User: The target is methyltransferase-like protein 5 from Methanobacteriaceae: MKKITRKKHLEMRIQSIPPHPKPKVELEQYSTPSVIASDLLWNALSLGDIENKDILDLGCGCGIFSIGSMLLGAKSATGIDIDNESLDLARRSADDMGLYNINYIEGDVLDLEDEFNADTIFQNPPFGSQKRADRGIDLGFVKKACDISPDVLYSFHMASTEEFLVNFYQNLSFNITHVFRYSFPIAKIYEFHTDESRNVDVIVIRATL

The starting design is a 73-residue minibinder: MEKLPKEETVEYSIGGVTMKIYYSLEDGVVTITVLEYIHNDEDADEDDEDPLLEFLERAYKKLFPGYRVRIIR

Co-folded model of the target and the binder:
């Protein structure tokens, strides 16, 4: 496989990973745009968190971070998601690209019983932004990542919760090193033909143990 | 899932490149004609074409399952 030397070529390569064919709003299943995923992965590569590393992708969806990490020279990747239809798409995409050391496991991240080891964790948990009663799912993902004890965590959160999260991470002994900021378009691919698209401001916290 | 037209001109913006294509379906083949590329002036790269053509082939295989993909430059 040809080494990727430009961020834009990573973006082009991961754009081929299809979105979920039947997005499920209840699970907040929407694809990370390739421009955002490639930017985050490029920064993680530059920080030494990808090449020759064991990657764990919690809430992996269709596998954009696991596949993108492998394209950038990760040693291995494992994706975990509750939605097996998304995992089937991820498996097919990885197979089409000839990626070997990449595995996908159906499971609820919050209820994992198996022990996992990882150098680098990516996670994009459900934000709960559509239902305020679901606040705390992303916190549960951060706690699970803490139990796994990676060298570094990249975790997506709503930007509006940043101040709370700084304290939460510190209480778990994470050292926050970077906060990346993105604007996500939120729309059902097939239902939004309106003049109004919605954007959600998200952050990705890079934290070390 | 909404049905896609049998022919259409579509634009894609990936990696700072806007690619304009026209596709049409005939006899089990989707034929894609690349009409133009539009780059930022200083970011054009000779190696942009291959990953963009790979994207088109993968995308259209998924959009039209069972069709062969043919790309005309």
């Amino acid at each position: 496989m040809k080494k990727i030397t430009r961020k834009k070529h990573l973006e082009m390569r991961i754009q081929s990973i299809p979105p979920h064919p039947k997005p499920k709003v209840e699970l907040e299943q929407y694809s990370t745009p390739s421009v955002i995923a490639s930017d985050l992965l490029w920064n993680a590569l530059s920080l030494g968190d990808i090449e020759n590393k064991d990657i764990l992708d919690l809430g992996c969806g269709c596998g954009i971070f696991s596949i993108g990490s492998m394209l950038l020279g990760a040693k291995s990747a494992t994706g975990i998601d509750i939605d097996n239809e998304s995992l089937d798409l991820a498996r097919r995409s990885a197979d089409d690209m000839g990626l070997y050391n990449i595995n996908y496991i159906e499971g609820d991240v919050l209820d994992l019983e198996d022990e996992f080891n990882a150098d680098t964790i990516f996670q994009n948990p459900p934000f709960g932004s559509q239902k305020r009663a679901d606040r705390g799912i992303d916190l549960g993902f951060v706690k699970k990542a803490c139990d796994i004890s990676p060298d570094v965590l990249y975790s997506f959160h709503m930007a509006s919760t940043e101040e709370f999260l700084v304290n939460f991470y510190q209480n778990l002994s994470f050292n926050i090193t970077h906060v990346f900021r993105y604007s996500f378009p939120i729309a059902k691919i097939y239902e939004f033909h309106t003049d109004e698209s919605r954007n959600v401001d998200v952050i990705v916290i890079r934290a070390t143990l | 899932m909404e049905k896609l037209p049998k022919e259409e001109t579509v634009e894609y913006s990936i990696g700072g490149v806007t690619m304009k294509i026209y596709y049409s379906l005939e006899d089990g083949v989707v034929t894609i004609t690349v009409l133009e590329y539009i780059h930022n002036d200083e970011d054009a790269d000779e190696d942009d074409e291959d990953p963009l053509l790979e994207f088109l082939e993968r995308a259209y295989k998924k959009l039209f399952p069972g069709y062969r993909v043919r790309i005309i430059r």

How does it sit?

Reply: Its first helix lies against a largely helical patch of the target. Binder P51, L52 and D48 gather around target M12, joined by I14 and V17 from two strands, while F55 rests on target Q15. Acidic binder residues pair with target R6, K8 and R13. All structures and outcomes here are computed, and none is confirmed by experiment.

User: Each step modifies the best design so far, the incumbent. In the helix, P51 touches target M12 and R13, while K62 has no steady partner. Should I expect P51→W/K62→H to leave binding intact, or change it?

Reply: Change it, much for the better, by prediction, so this becomes the incumbent. The pose shifts, and W51 spreads over target K2, K3, I4, H9, M12 and R13, hydrogen-bonding to H9. H62 meets target P18, F55 adds target S16, and R58 bonds to the backbone of target D96. The broad indole plausibly buries more surface, but the two substitutions cannot be credited separately.

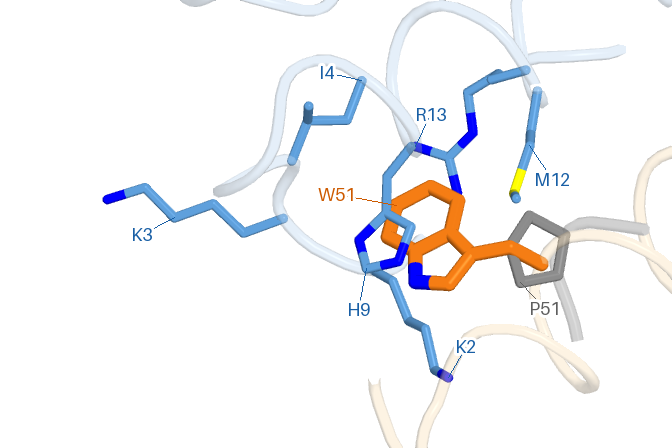
P51→W, with the old side chain gray, the new one orange, and target K2, K3, I4, H9, M12 and R13 blue. Throughout, dashed lines are the polar contacts of just the one model drawn; the discussion ignores those that don't recur across predictions.

User: Helix residue F55 lies against target Q15 and S16. Is F55→Q a predicted gain or loss for binding?

Reply: Seemingly a large loss. No reliable pose emerges, perhaps because a flexible amide cannot replace a flat, nonpolar ring.

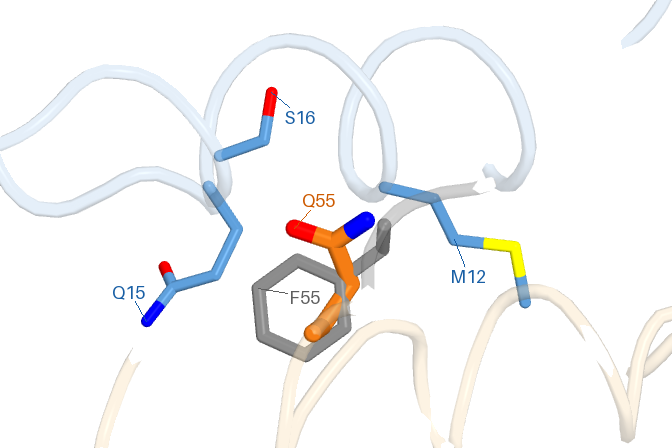
F55→Q beside target M12, Q15 and S16.

User: D50, in the helix, forms a salt bridge with target K2. Claim: D50→T is predicted to bind better than the incumbent. Agree or disagree?

Reply: Disagree; it comes out about equal, and D50 stays. Threonine only grazes K2, suggesting that aspartate's bridge adds little.

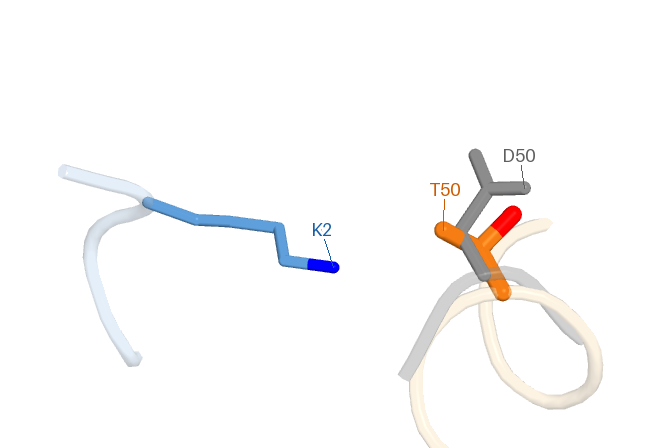
D50→T beside target K2.

User: Back at the ring on target Q15 and S16, is F55→Y expected to keep, gain or lose binding?

Reply: Likely to lose a great deal. The variant cannot be placed with confidence. Tyrosine adds only a hydroxyl, so the site may lack room or a partner for it.

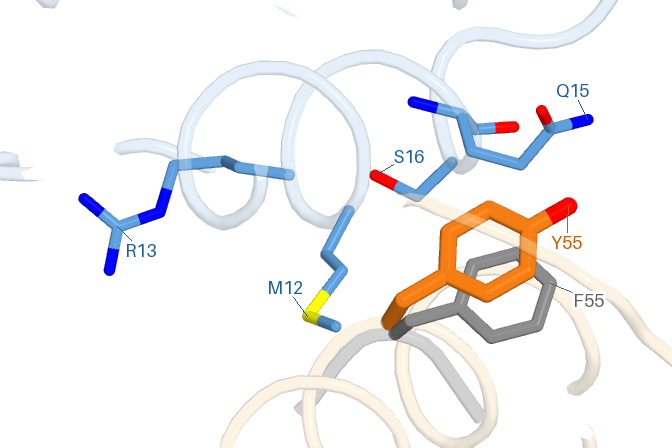
F55→Y overlaid on the incumbent's pose, with target M12, R13, Q15 and S16.

User: Helix residue E54 pairs with target R13. Classify E54→P as affinity-enhancing, affinity-reducing or neutral in prediction.

Reply: Predicted to be strongly affinity-reducing, with no dependable pose. Proline removes the charge and probably distorts the helix too.

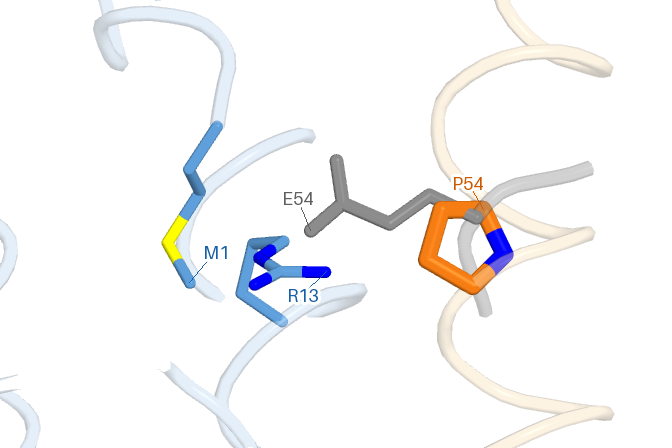
E54→P near target M1 and R13.

User: D47, also helical, just brushes target K2. Should I expect D47→L to preserve binding, or change it?

Reply: Expect a change, much for the worse, with no trustworthy pose. That faint contact does not explain the drop, though negative charge may matter near this basic patch.

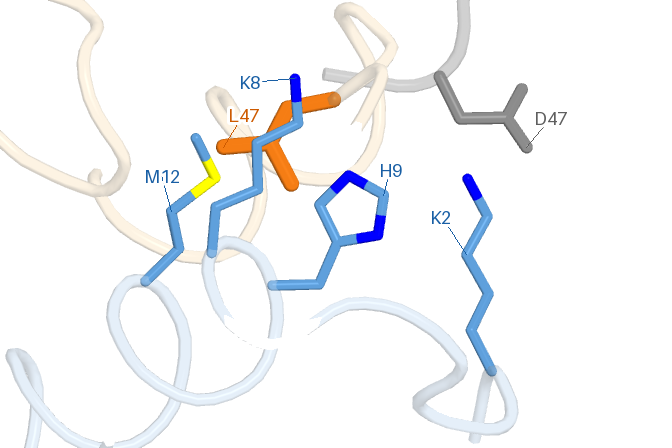
D47→L overlaid on the incumbent's pose, with target K2, K8, H9 and M12.

User: Loop residue D43 has a salt bridge to target R6 and a backbone hydrogen bond to target K8. Is D43→K a gain or a loss for modelled binding?

Reply: Seemingly a heavy loss, and the placement becomes uncertain. Reversing the charge probably turns attraction to those basic residues into repulsion.

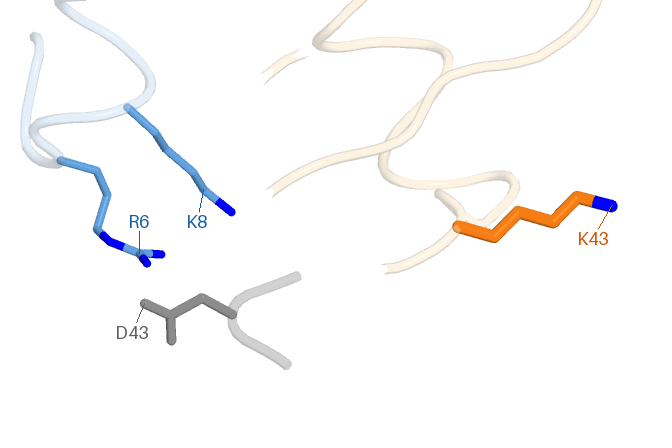
D43→K overlaid on the incumbent's pose, with target R6 and K8.

User: L52 presses on target M12 from the helix. Claim: L52→Q is a better predicted binder than the incumbent. Agree or disagree?

Reply: Disagree; it is predicted to bind far worse and finds no convincing pose. A polar amide likely spoils the hydrophobic packing around the methionine.

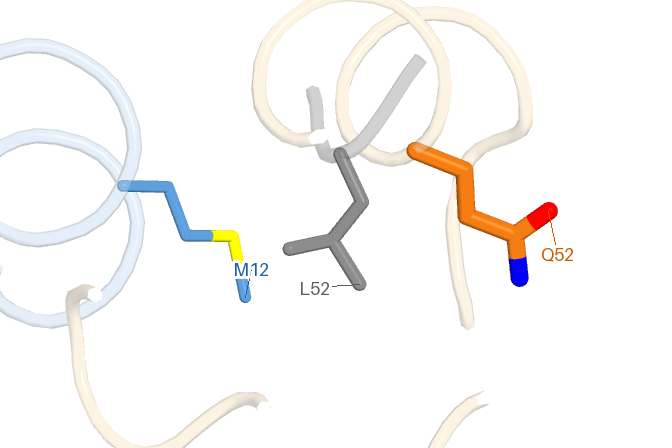
L52→Q overlaid on the incumbent's pose, with target M12.

User: Loop residue G15 makes a backbone hydrogen bond to target E11, and helix residue H62 touches target P18. Is G15→W/H62→F expected to keep, gain or lose binding?

Reply: Likely to lose it badly, with no clear pose. The loop may need glycine's small size or flexibility, but either substitution could be responsible.

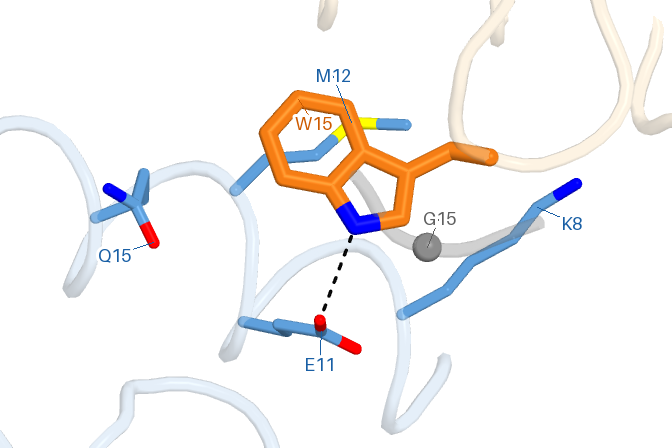
G15→W near target K8, E11, M12 and Q15.

User: From the helix, D48 pairs with target K8, hydrogen-bonds to target H9 and touches target M12. Classify the predicted effect of D48→E on affinity.

Reply: Sharply affinity-reducing in the prediction, which leaves the pose unresolved. The charge is unchanged, so these contacts seem to need aspartate's shorter reach.

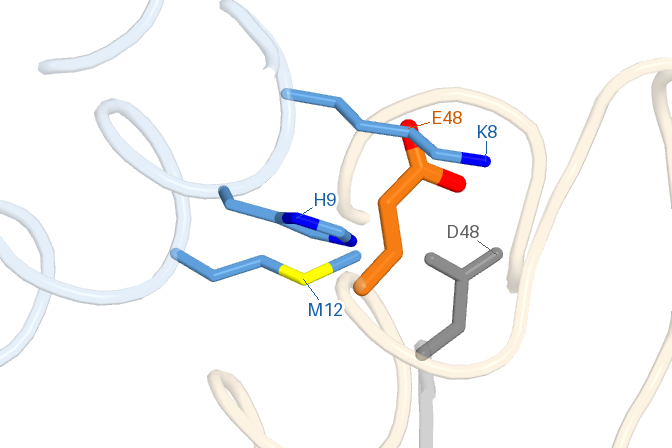
D48→E overlaid on the incumbent's pose, with target K8, H9 and M12.

User: Helix residue R58 lies on target S16 and M97 and bonds to the backbone of target D96. Should I expect R58→L to leave binding intact, or change it?

Reply: Change it, for the better, as modelled, and L58 is carried forward. Leucine gives up the hydrogen bond but nestles against all three residues, while binder A59 now meets S16. Compact nonpolar packing may suit this spot better than a long, charged chain.

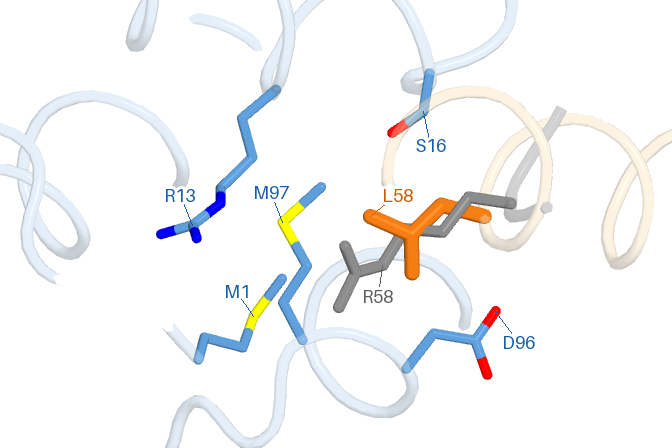
R58→L with target M1, R13, S16, D96 and M97.

User: Binder D50 still pairs with target K2. Is D50→E a predicted gain or loss?

Reply: Seemingly a gain, and E50 joins the incumbent. It keeps the bridge, while binder E54 gains one to K2 and D47 loses one. Binder K61 also pairs with target D96, and L58 reaches target R13. Since threonine made little difference here, the benefit may come from the longer acid allowing this rearrangement.

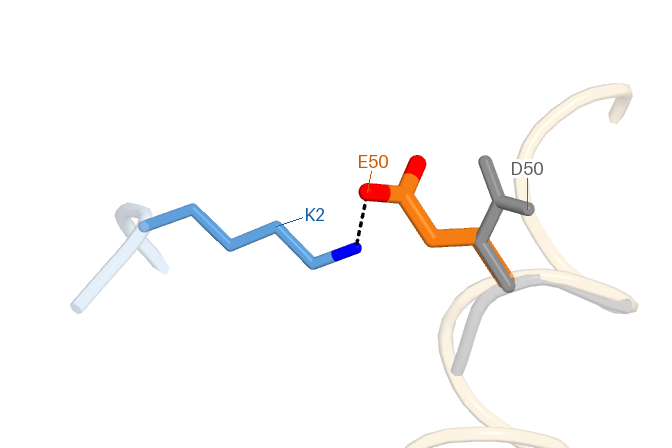
D50→E beside target K2.

User: F55 still rests on target Q15 and S16. Claim: F55→V improves computed binding. Agree or disagree?

Reply: Disagree; computed binding is far worse, without a credible pose. Valine is nonpolar but short and less suited to helices. Taken with glutamine and tyrosine, this suggests the site needs both phenylalanine's shape and its nonpolar character.

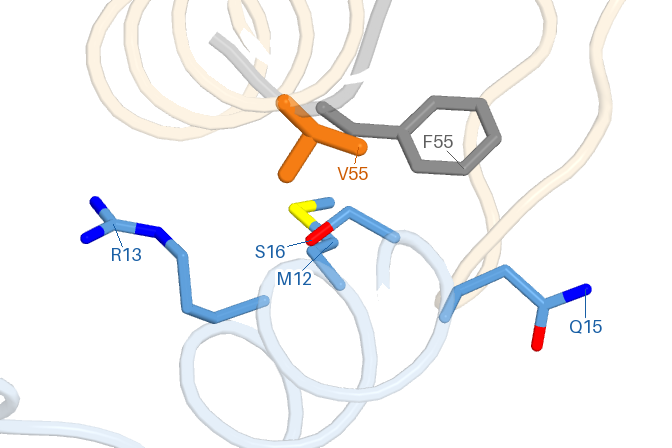
F55→V beside target M12, R13, Q15 and S16.

User: W51 covers target K2, K3, I4, H9, M12 and R13, with a hydrogen bond to H9. Is W51→F expected to keep, gain or lose binding?

Reply: Likely to keep it, and W51 stays. Phenylalanine retains those contacts except K3 and the hydrogen bond, while a few neighboring contacts reshuffle. Aromatic coverage apparently matters more than that bond.

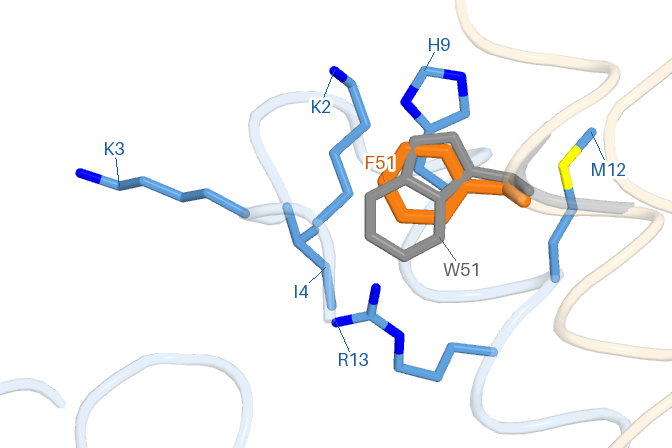
W51→F among target K2, K3, I4, H9, M12 and R13.

User: V17, on the second strand, now only skims target M12. Classify V17→M as enhancing, reducing or neutral for predicted affinity.

Reply: Predicted to be greatly affinity-reducing. Methionine also hardly reaches M12. Binder D45 and D47 gain salt bridges, but D48 loses its packing against target K8 and M12, as does D45 against target H9. The longer side chain may unsettle the surrounding fit.

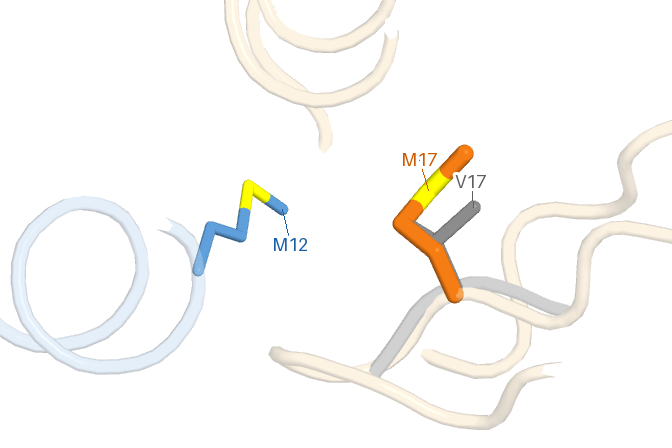
V17→M beside target M12.

User: Given valine's same light contact with target M12, should I expect V17→P to leave binding intact, or change it?

Reply: Expect a change for the worse, so V17 stays. Proline does settle against M12, but binder G15 loses its hydrogen bond to target E11, and D45 and D48 lose packing on target H9 and M12. Both replacements suggest that valine helps position other contacts.

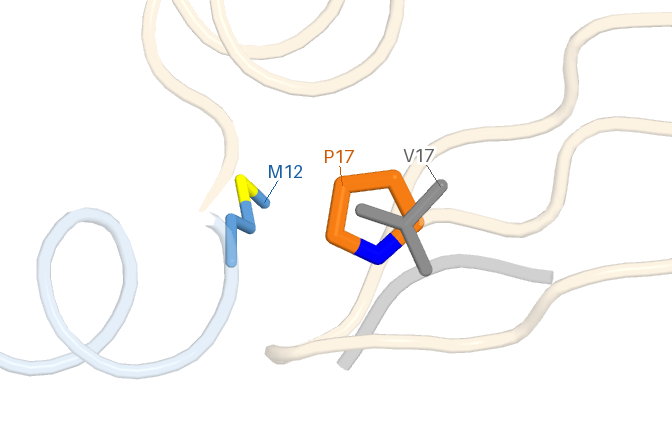
V17→P beside target M12.

User: Which design is best overall?

Reply: The one carrying D50→E/P51→W/R58→L/K62→H, predicted to bind far better than the start, with a confidently modelled interface: MEKLPKEETVEYSIGGVTMKIYYSLEDGVVTITVLEYIHNDEDADEDDEEWLLEFLELAYKHLFPGYRVRIIR

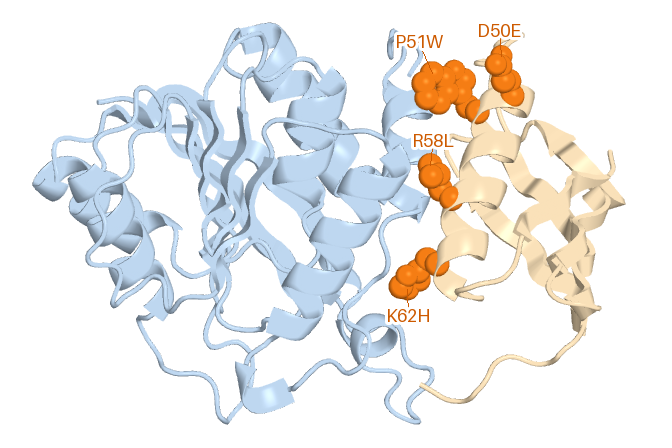
The whole final complex, with the target pale blue, the binder pale orange, and side chains that differ from the start as orange spheres.

User: What does this target want from a binder?

Reply: The predictions favor a nonpolar core edged with acids. On the binder, that means tryptophan or phenylalanine at 51, with I14 and L52 around target M12, phenylalanine at 55 against target Q15 and S16, and leucine at 58 toward target M97. Binder D43, D45, D48, E50 and E54 complement target K2, R6, K8 and R13, and length matters: aspartate is favored at 48, glutamate at 50. Binder K61 and H62 extend the interface to target D96, P18 and L89, though their individual worth is untested.

The predictions disfavor reversing the charge at 43, a polar side chain at 52, proline at 54, and even close substitutes for F55. They also favor keeping V17 and D47, which seem to matter despite making little direct contact.